# A nanobody against a RelE/ParE family toxin

The target was a type II toxin-antitoxin system RelE/ParE family toxin from Thiotrichales.

Target sequence: MKVYLLPDFAKWAKKEKVTYKDLSKTADEVVNGLHDGDLGAGCYKKRIAIKGKGKRSGARTIVSYKIDNFVIYIYAYAKNDKSNLTPSEQTALKMYSKEVLMKLTAKDIEKLLSNDELIEVVL

Starting nanobody (both chains numbered sequentially): EVQLVESGGGVVQPGGSLRLSCAASGSISSYLVMAWYRQAPGKQRELVALIFRKGITNSADSVKGRFTISRVNAKDTVYLQMNSLRPEDTALYYCYMADTGPSSFLQYWGQGTLVTVSS

Here is the predicted structure of the unmutated complex.
């Protein structure tokens, strides 16, 4: 099972000093059914700790999980910036997961990685 | 809010060609993905082709080799070149774009442009 980041998420993670170890562990939790909300269409909400803060006061991440294939981190937001996703945002995230990410082939992923449009989490 | 307007649909004979255009009311250079979808009467919407921010493309197997997606950022426009059209390509074609905004995740859909392939 592979873990990937969208470029804008990777930029956020670097800024917030969220490590690949943190991201890999959080992805394993989602794979094992430990998450903070099933949005449908393979999308899950999952809290992640930020430097100097626990999971309760950290950030929310949105991931796309395809069984036996991947976890892709799509989007993150801090609790202070927004309390919850709007219905419109949930619909947009589910649409992107279902119609774009879930349909990626291995060849598509190779191309995206080679052009830095997708970033692999490697420990 | 970005608005997407499709054009270029019409009636064409089998084997013919059409070029669809999707004009955005704002800059498209930073979007995560831009795509064309289609929906035939009584069928579910399906992905036709997509293009990512840095130009990587993918297309559905049913149109591979016949349809090409492209973008011209200076015109804020995405195109779908459709060659060797078949009756089963008859559908309403929608432009789609997705992006991450400040504290949000955004998507935009056009109203669609009709393509009819018939003799």
């Amino acid at each position: 099972m592979k873990v990937y980041l969208l470029p804008d998420f990777a930029k956020w993670a670097k800024k917030e000093k969220v490590t690949y170890k943190d991201l890999s562990k959080t992805a394993d939790e989602v794979v094992n059914g430990l998450h903070d909300g099933d949005l449908g269409a393979g999308c899950y909400k999952k809290r992640i700790a930020i430097k100097g803060k626990g999971k309760r006061s950290g950030a929310r991440t949105i991931v796309s999980y395809k069984i036996d294939n991947f976890v892709i981190y799509i989007y993150a937001y801090a609790k202070n910036d927004k309390s919850n996703l709007t219905p419109s945002e949930q619909t947009a995230l589910k649409m992107y997961s279902k119609e774009v990410l879930m349909k990626l082939t291995a060849k598509d992923i190779e191309k995206l990685l080679s052009n830095d449009e997708l970033i692999e989490v490697v420990l | 809010e970005v608005q997407l307007v499709e054009s270029g649909g019409g009636v064409v004979q089998p084997g013919g060609s059409l070029r669809l255009s999707c004009a955005a009311s704002g800059s498209i250079s930073s979007y995560l993905v831009m795509a064309w979808y289609r929906q035939a009467p009584g069928k579910q919407r399906e992905l036709v082709a997509l293009i990512f921010r840095k130009g990587i493309t993918n297309s559905a197997d049913s149109v591979k080799g016949r349809f090409t997606i492209s973008r011209v950022n200076a015109k804020d426009t995405v195109y779908l070149q459709m060659n060797s059209l078949r009756p089963e390509d008859t559908a309403l074609y929608y432009c789609y774009m997705a992006d991450t905004g400040p504290s949000s995740f955004l998507q935009y859909w056009g109203q669609g442009t009709l393509v009819t392939v018939s003799s």

All structures and binding effects here were inferred by computation, not observed.

## CDR2 and CDR3

The first mutant put tryptophan in place of Arg53 and isoleucine in place of the binder's Tyr96. The arginine had formed a salt bridge with target Asp8 and a backbone hydrogen bond to Glu117; the tyrosine had rested on target Met95. Applied to the starting design, the initial template, these swaps were predicted to disfavor binding strongly. No reliable bound structure emerged, perhaps partly because tryptophan could not replace the charge pairing.

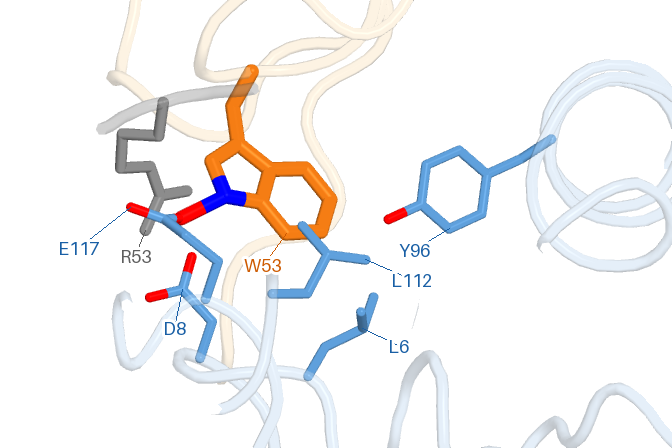
Tryptophan (new, orange) in place of Arg53 (old, gray), with target residues in blue, including Asp8 and Glu117. Here and below, any dashes link polar atoms that lie close in one sampled model; the description keeps to bonds found in a majority of the models.

Next came leucine in place of Gly55, which had grazed target Glu117, and methionine in place of Ile56, which had lain against target Lys111, Leu112 and Asn115. The modelled interface was worse than the template's. The binder shifted, with leucine meeting target Asn115 and methionine Leu104, Asp108 and Leu112. Arg53 gained a salt bridge to target Glu117, but CDR2 lost backbone hydrogen bonds to that residue, suggesting that the loop sat less well.

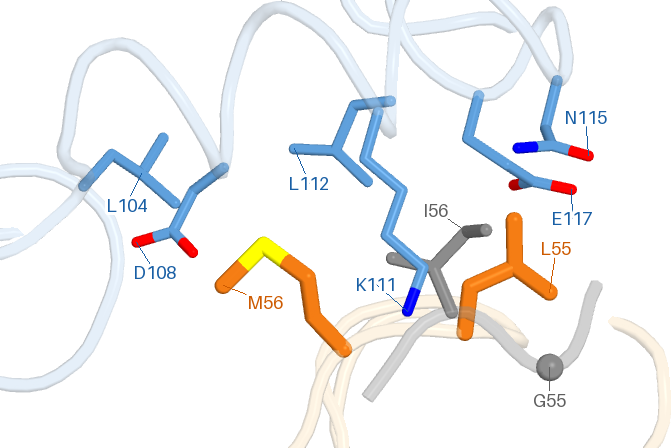
Leucine and methionine in place of Gly55 and Ile56, near target Leu112, Asn115 and Glu117.

Another mutant had serine in place of Phe52, glycine in place of Ser103 and alanine in place of Ser104. The ring had covered target Val100, Leu112 and Glu117; both serine backbones had bonded to target Tyr75, and Ser103's also to Lys82. The combination was a large predicted loss for binding. Ser52 hydrogen-bonded to target Glu117, but the hydrophobic packing and those CDR3 bonds disappeared, and either loss could have mattered.

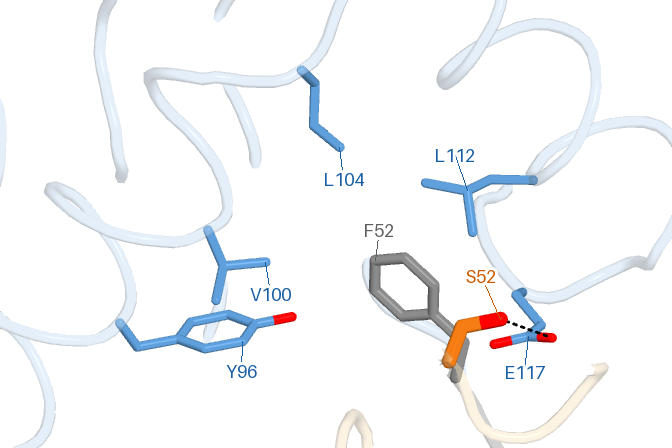
Serine in place of Phe52, beside target Val100, Leu112 and Glu117.

## The helix around target Met95

Within CDR3, methionine went in place of Ser104, and leucines in place of Phe105 and Gln107. The serine had bonded to target Tyr75, the phenylalanine had nestled among target Ile74, Ala92, Leu93 and Tyr96, and the glutamine had touched Ala92 and Met95. Predicted affinity fell relative to the template. Leu107 kept its contacts, but Met104 and Leu105 only brushed the target. Leucine probably underfilled the ring's hydrophobic site.

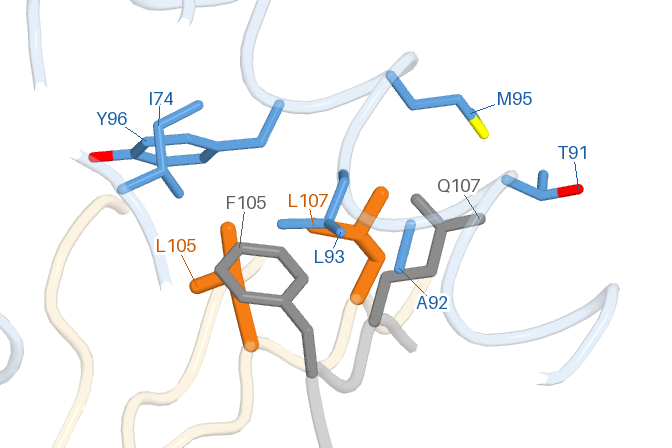
Leucines in place of Phe105 and Gln107, facing target Ile74, Ala92, Leu93, Met95 and Tyr96.

The next mutant carried tryptophan in place of Leu50, which had skimmed target Val100, and phenylalanine in place of the binder's Tyr96, beside target Met95. The pair disfavored binding in the model. Both positions kept their contacts and binder Thr100 gained a hydrogen bond to target Asp8, leaving the decline unexplained.

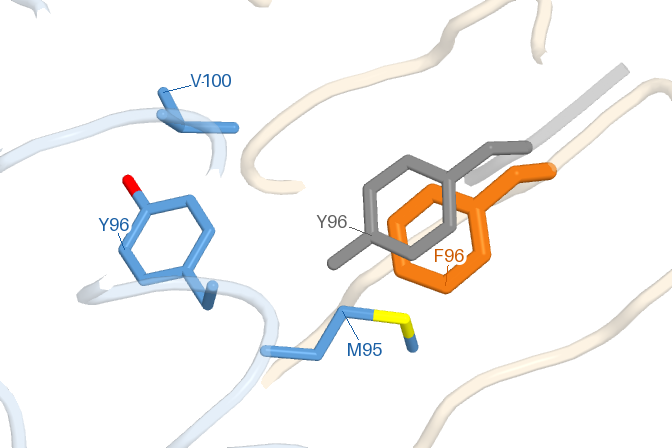
Phenylalanine in place of binder Tyr96, near target Met95 and Val100.

## The surface around target Leu112

Tyrosine was then tried alone in place of Phe52, the ring over target Val100, Leu112 and Glu117. The computed interface was better, and this mutant became the template. The ring kept its partners, while binder Ser30 gained a hydrogen bond to target Asp8. The added hydroxyl had no evident partner, so the benefit may have been indirect.

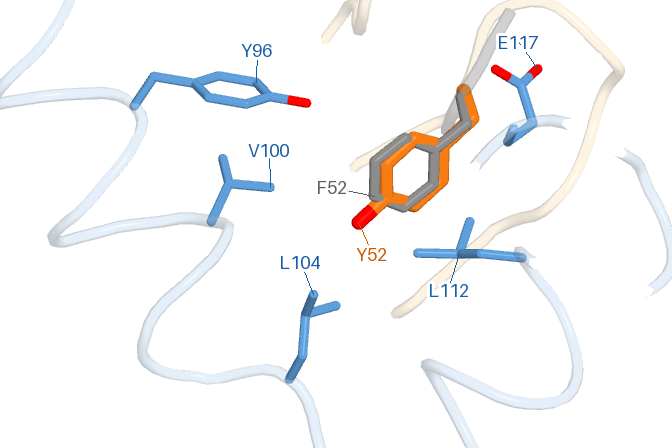
Tyrosine in place of Phe52, against target Val100, Leu112 and Glu117.

Lysine followed in place of Asn58, which had hydrogen-bonded to target Asp108, with glutamate in place of Gln107, beside target Ala92 and Met95. The pair was a predicted gain for binding and was carried forward. Glu107 kept the same neighbors. Lys58 formed a salt bridge with target Asp108 and reached the backbone of target Lys103, plausibly outweighing a lost bond between binder Thr57 and target Lys111.

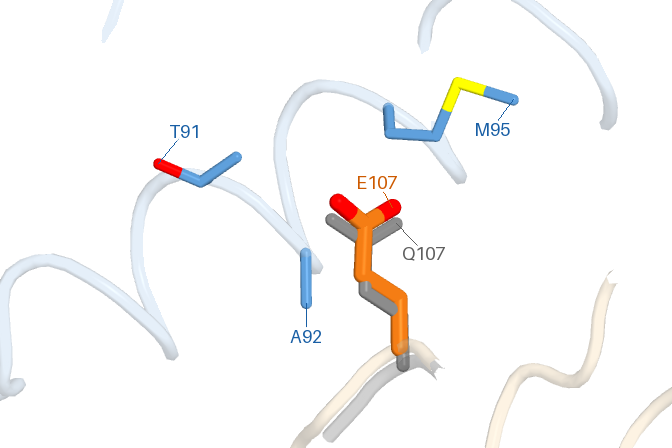
Glutamate in place of Gln107, beside target Thr91, Ala92 and Met95.

## Target Tyr75 and the CDR2 contacts

One mutant placed valine in place of Gly101, which had grazed target Tyr75, and aspartate in place of Ser103, whose backbone had bonded to target Tyr75 and Lys82. Predicted affinity fell sharply. Asp103 bonded to the backbone of target Ala78 but lost the Tyr75 bond and lay near target Asp81, while binder Asp99 approached target Asp8. Repulsion between like charges probably contributed.

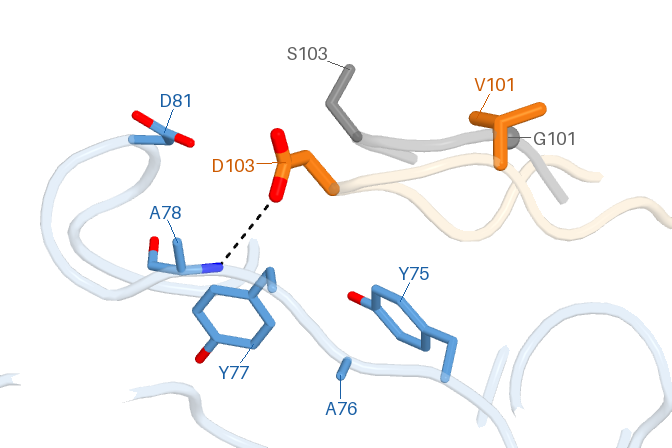
Valine and aspartate in place of Gly101 and Ser103, near target Tyr75, Ala78 and Asp81.

Another combined leucine in place of Tyr52, phenylalanine in place of Ile56 and proline in place of Glu107. These had touched, respectively, target Leu112 and Glu117, Leu112 and Asn115, and Ala92 and Met95. Applied to the template, the swaps were expected to disfavor binding. Leu52 traded target Leu112 for Val100, Phe56 traded Asn115 for Asp108, and Pro107 lost Met95, suggesting a poorer overall fit.

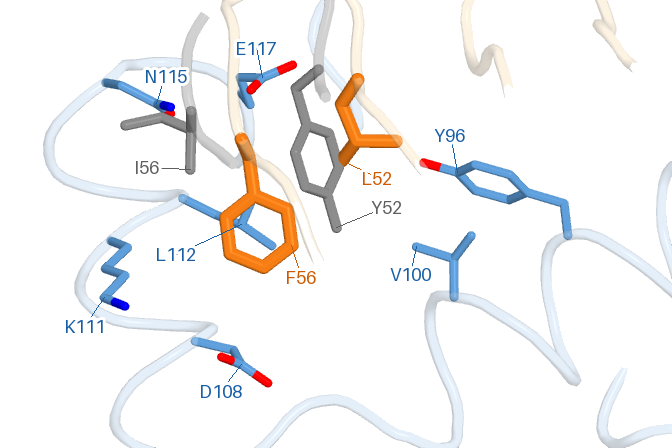
Leucine and phenylalanine in place of Tyr52 and Ile56, around target Val100, Asp108 and Leu112.

CDR2 then received lysine in place of Tyr52, valine in place of Ile56 and arginine in place of Lys58. The first two had shared target Leu112, and Lys58 had paired with target Asp108. The predicted interface was far worse than the template's, and the binder could not be placed reliably. Putting a charge and a smaller side chain beside the hydrophobic leucine may have been responsible.

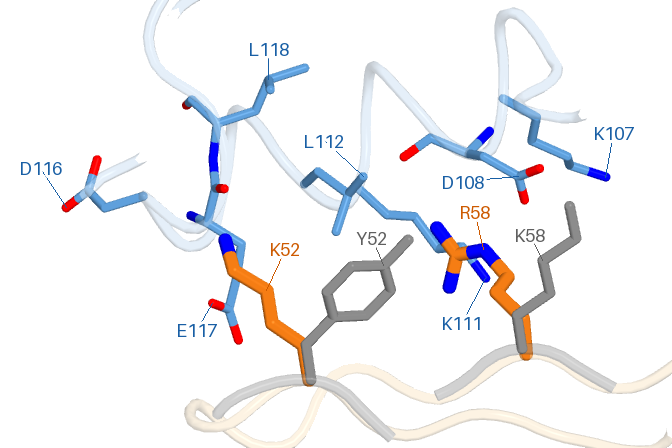
Lysine and arginine in place of Tyr52 and Lys58, overlaid on the template's pose near target Asp108, Leu112 and Glu117.

## CDR1 and CDR3

Phenylalanine was tested alone in place of Leu32, which had rested on target Leu6 and Tyr96. The swap was a large computed loss for binding. The ring kept both contacts and added target Pro7, but binder Tyr37 and Tyr96 left target Met95, and Phe105 lost a backbone bond to target Glu89. The extra bulk seemingly pried neighboring contacts apart.

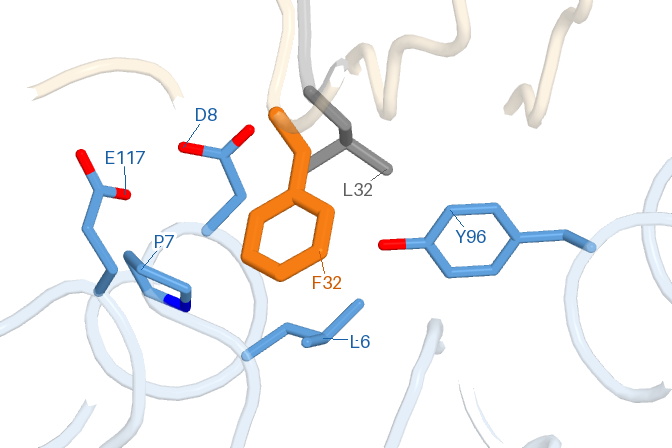
Phenylalanine in place of Leu32, among target Leu6, Pro7 and Tyr96.

The next mutant had methionine in place of Tyr31, asparagine in place of Thr100 and alanine in place of Ser104. The tyrosine had made no lasting contact, the threonine had touched target Asp8, and the serine's backbone had bonded to target Tyr75. Predicted affinity rose, and all three swaps joined the template. Met31 stayed uninvolved, while the others kept their contacts: Asn100 added a hydrogen bond to the backbone of target Ile74, and Ala104 added packing against target Glu89. Either addition could have helped. Ala104's appearance in an earlier, poorer mutant showed how grouped swaps could obscure individual effects.

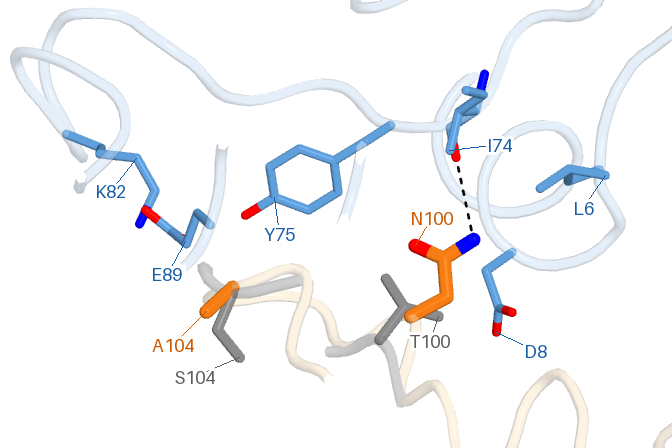
Asparagine and alanine in place of Thr100 and Ser104, near target Asp8, Ile74, Tyr75 and Glu89.

Glutamine then went in place of Asn100, bonded to target Ile74, and tyrosine in place of Ser103, bonded to target Tyr75 and Lys82. Together they were predicted to disfavor binding. Gln100 kept its bond, but Tyr103 and Phe105 lost their hold on target Tyr75, possibly because larger side chains distorted the loop.

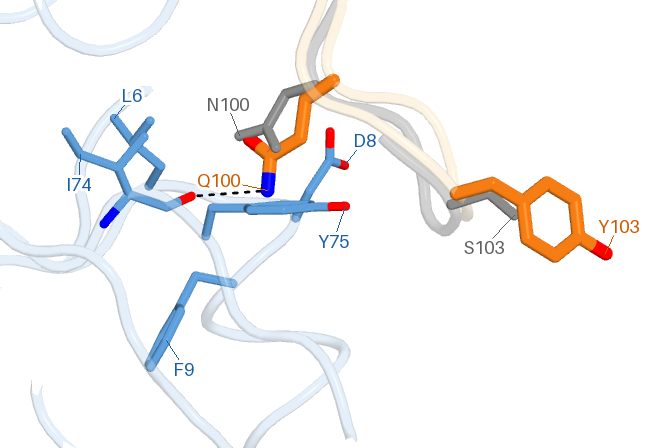
Glutamine and tyrosine in place of Asn100 and Ser103, near target Asp8, Ile74 and Tyr75.

Tryptophan was tried in place of Phe105, which had sat among target Ile74, Tyr75, Ala92, Leu93 and Tyr96. The modelled interface was worse than the template's. The larger ring kept these partners and reached target Leu6, but binder Leu32 lost Leu6 and Ser103 lost its bond to target Tyr75. Tryptophan probably crowded its neighbors.

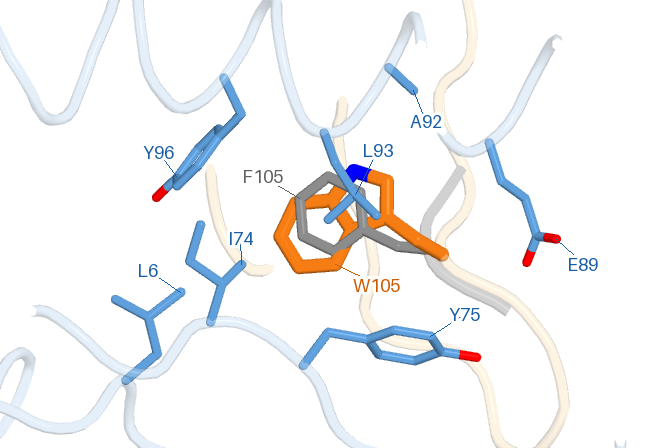
Tryptophan in place of Phe105, among target Leu6, Ile74, Tyr75, Ala92, Leu93 and Tyr96.

Glutamine was restored in place of Glu107, which by then touched only target Ala92. The swap was about binding-neutral in the prediction and was not kept. Gln107 regained target Met95, but charge seemed unimportant here, suggesting that Lys58 had supplied the earlier paired gain.

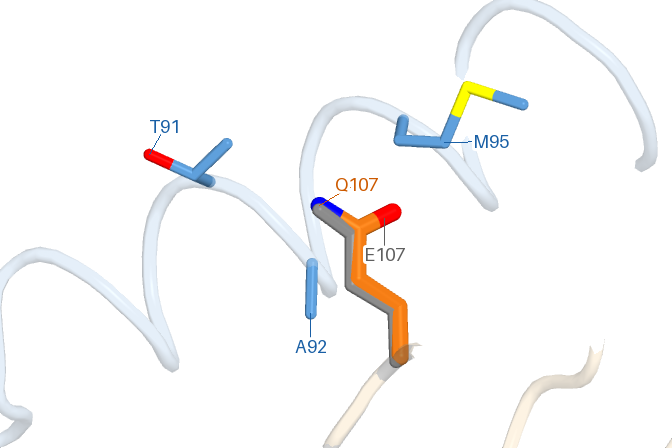
Glutamine in place of Glu107, beside target Thr91, Ala92 and Met95.

## The whole interface

The best design carried Met31, Tyr52, Lys58, Asn100, Ala104 and Glu107. Its interface was confidently modelled and predicted to be far better than the starting one.

Final sequence: EVQLVESGGGVVQPGGSLRLSCAASGSISSMLVMAWYRQAPGKQRELVALIYRKGITKSADSVKGRFTISRVNAKDTVYLQMNSLRPEDTALYYCYMADNGPSAFLEYWGQGTLVTVSS

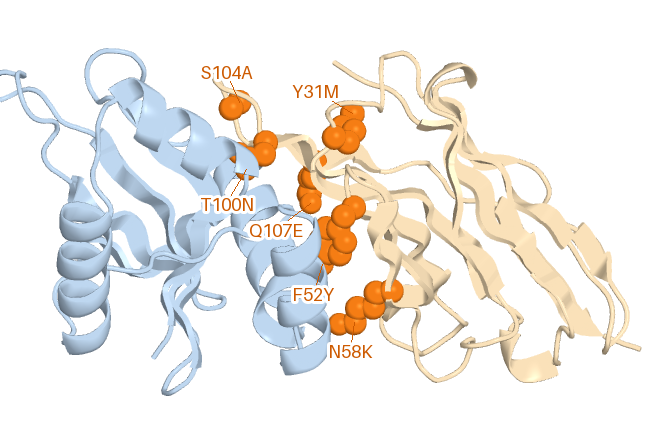
The final complex, with the target pale blue, the binder pale orange and the changed side chains as orange spheres.

The predictions favored hydrophobic side chains of matched size: binder Leu32 against target Leu6 and Tyr96, Phe105 between the target's Ile74 strand and Ala92 helix, and Tyr52 with Ile56 over target Leu112. Binder Tyr37, Tyr96 and Trp109 covered target Met95.

Around this core, the favored designs paired binder Arg53 and Lys58 with target Asp8 and Asp108, and kept CDR2's backbone bonded to target Glu117. Compact CDR3 residues, Asn100, Ser103 and Ala104, bonded to target Ile74, Tyr75 and Lys82, while position 107 accepted glutamine or glutamate.

Larger rings at binder positions 32 and 105 were disfavored even though they touched more of the target. So were combinations that removed the ring at 52, enlarged Gly55 or set a negative charge near target Asp81.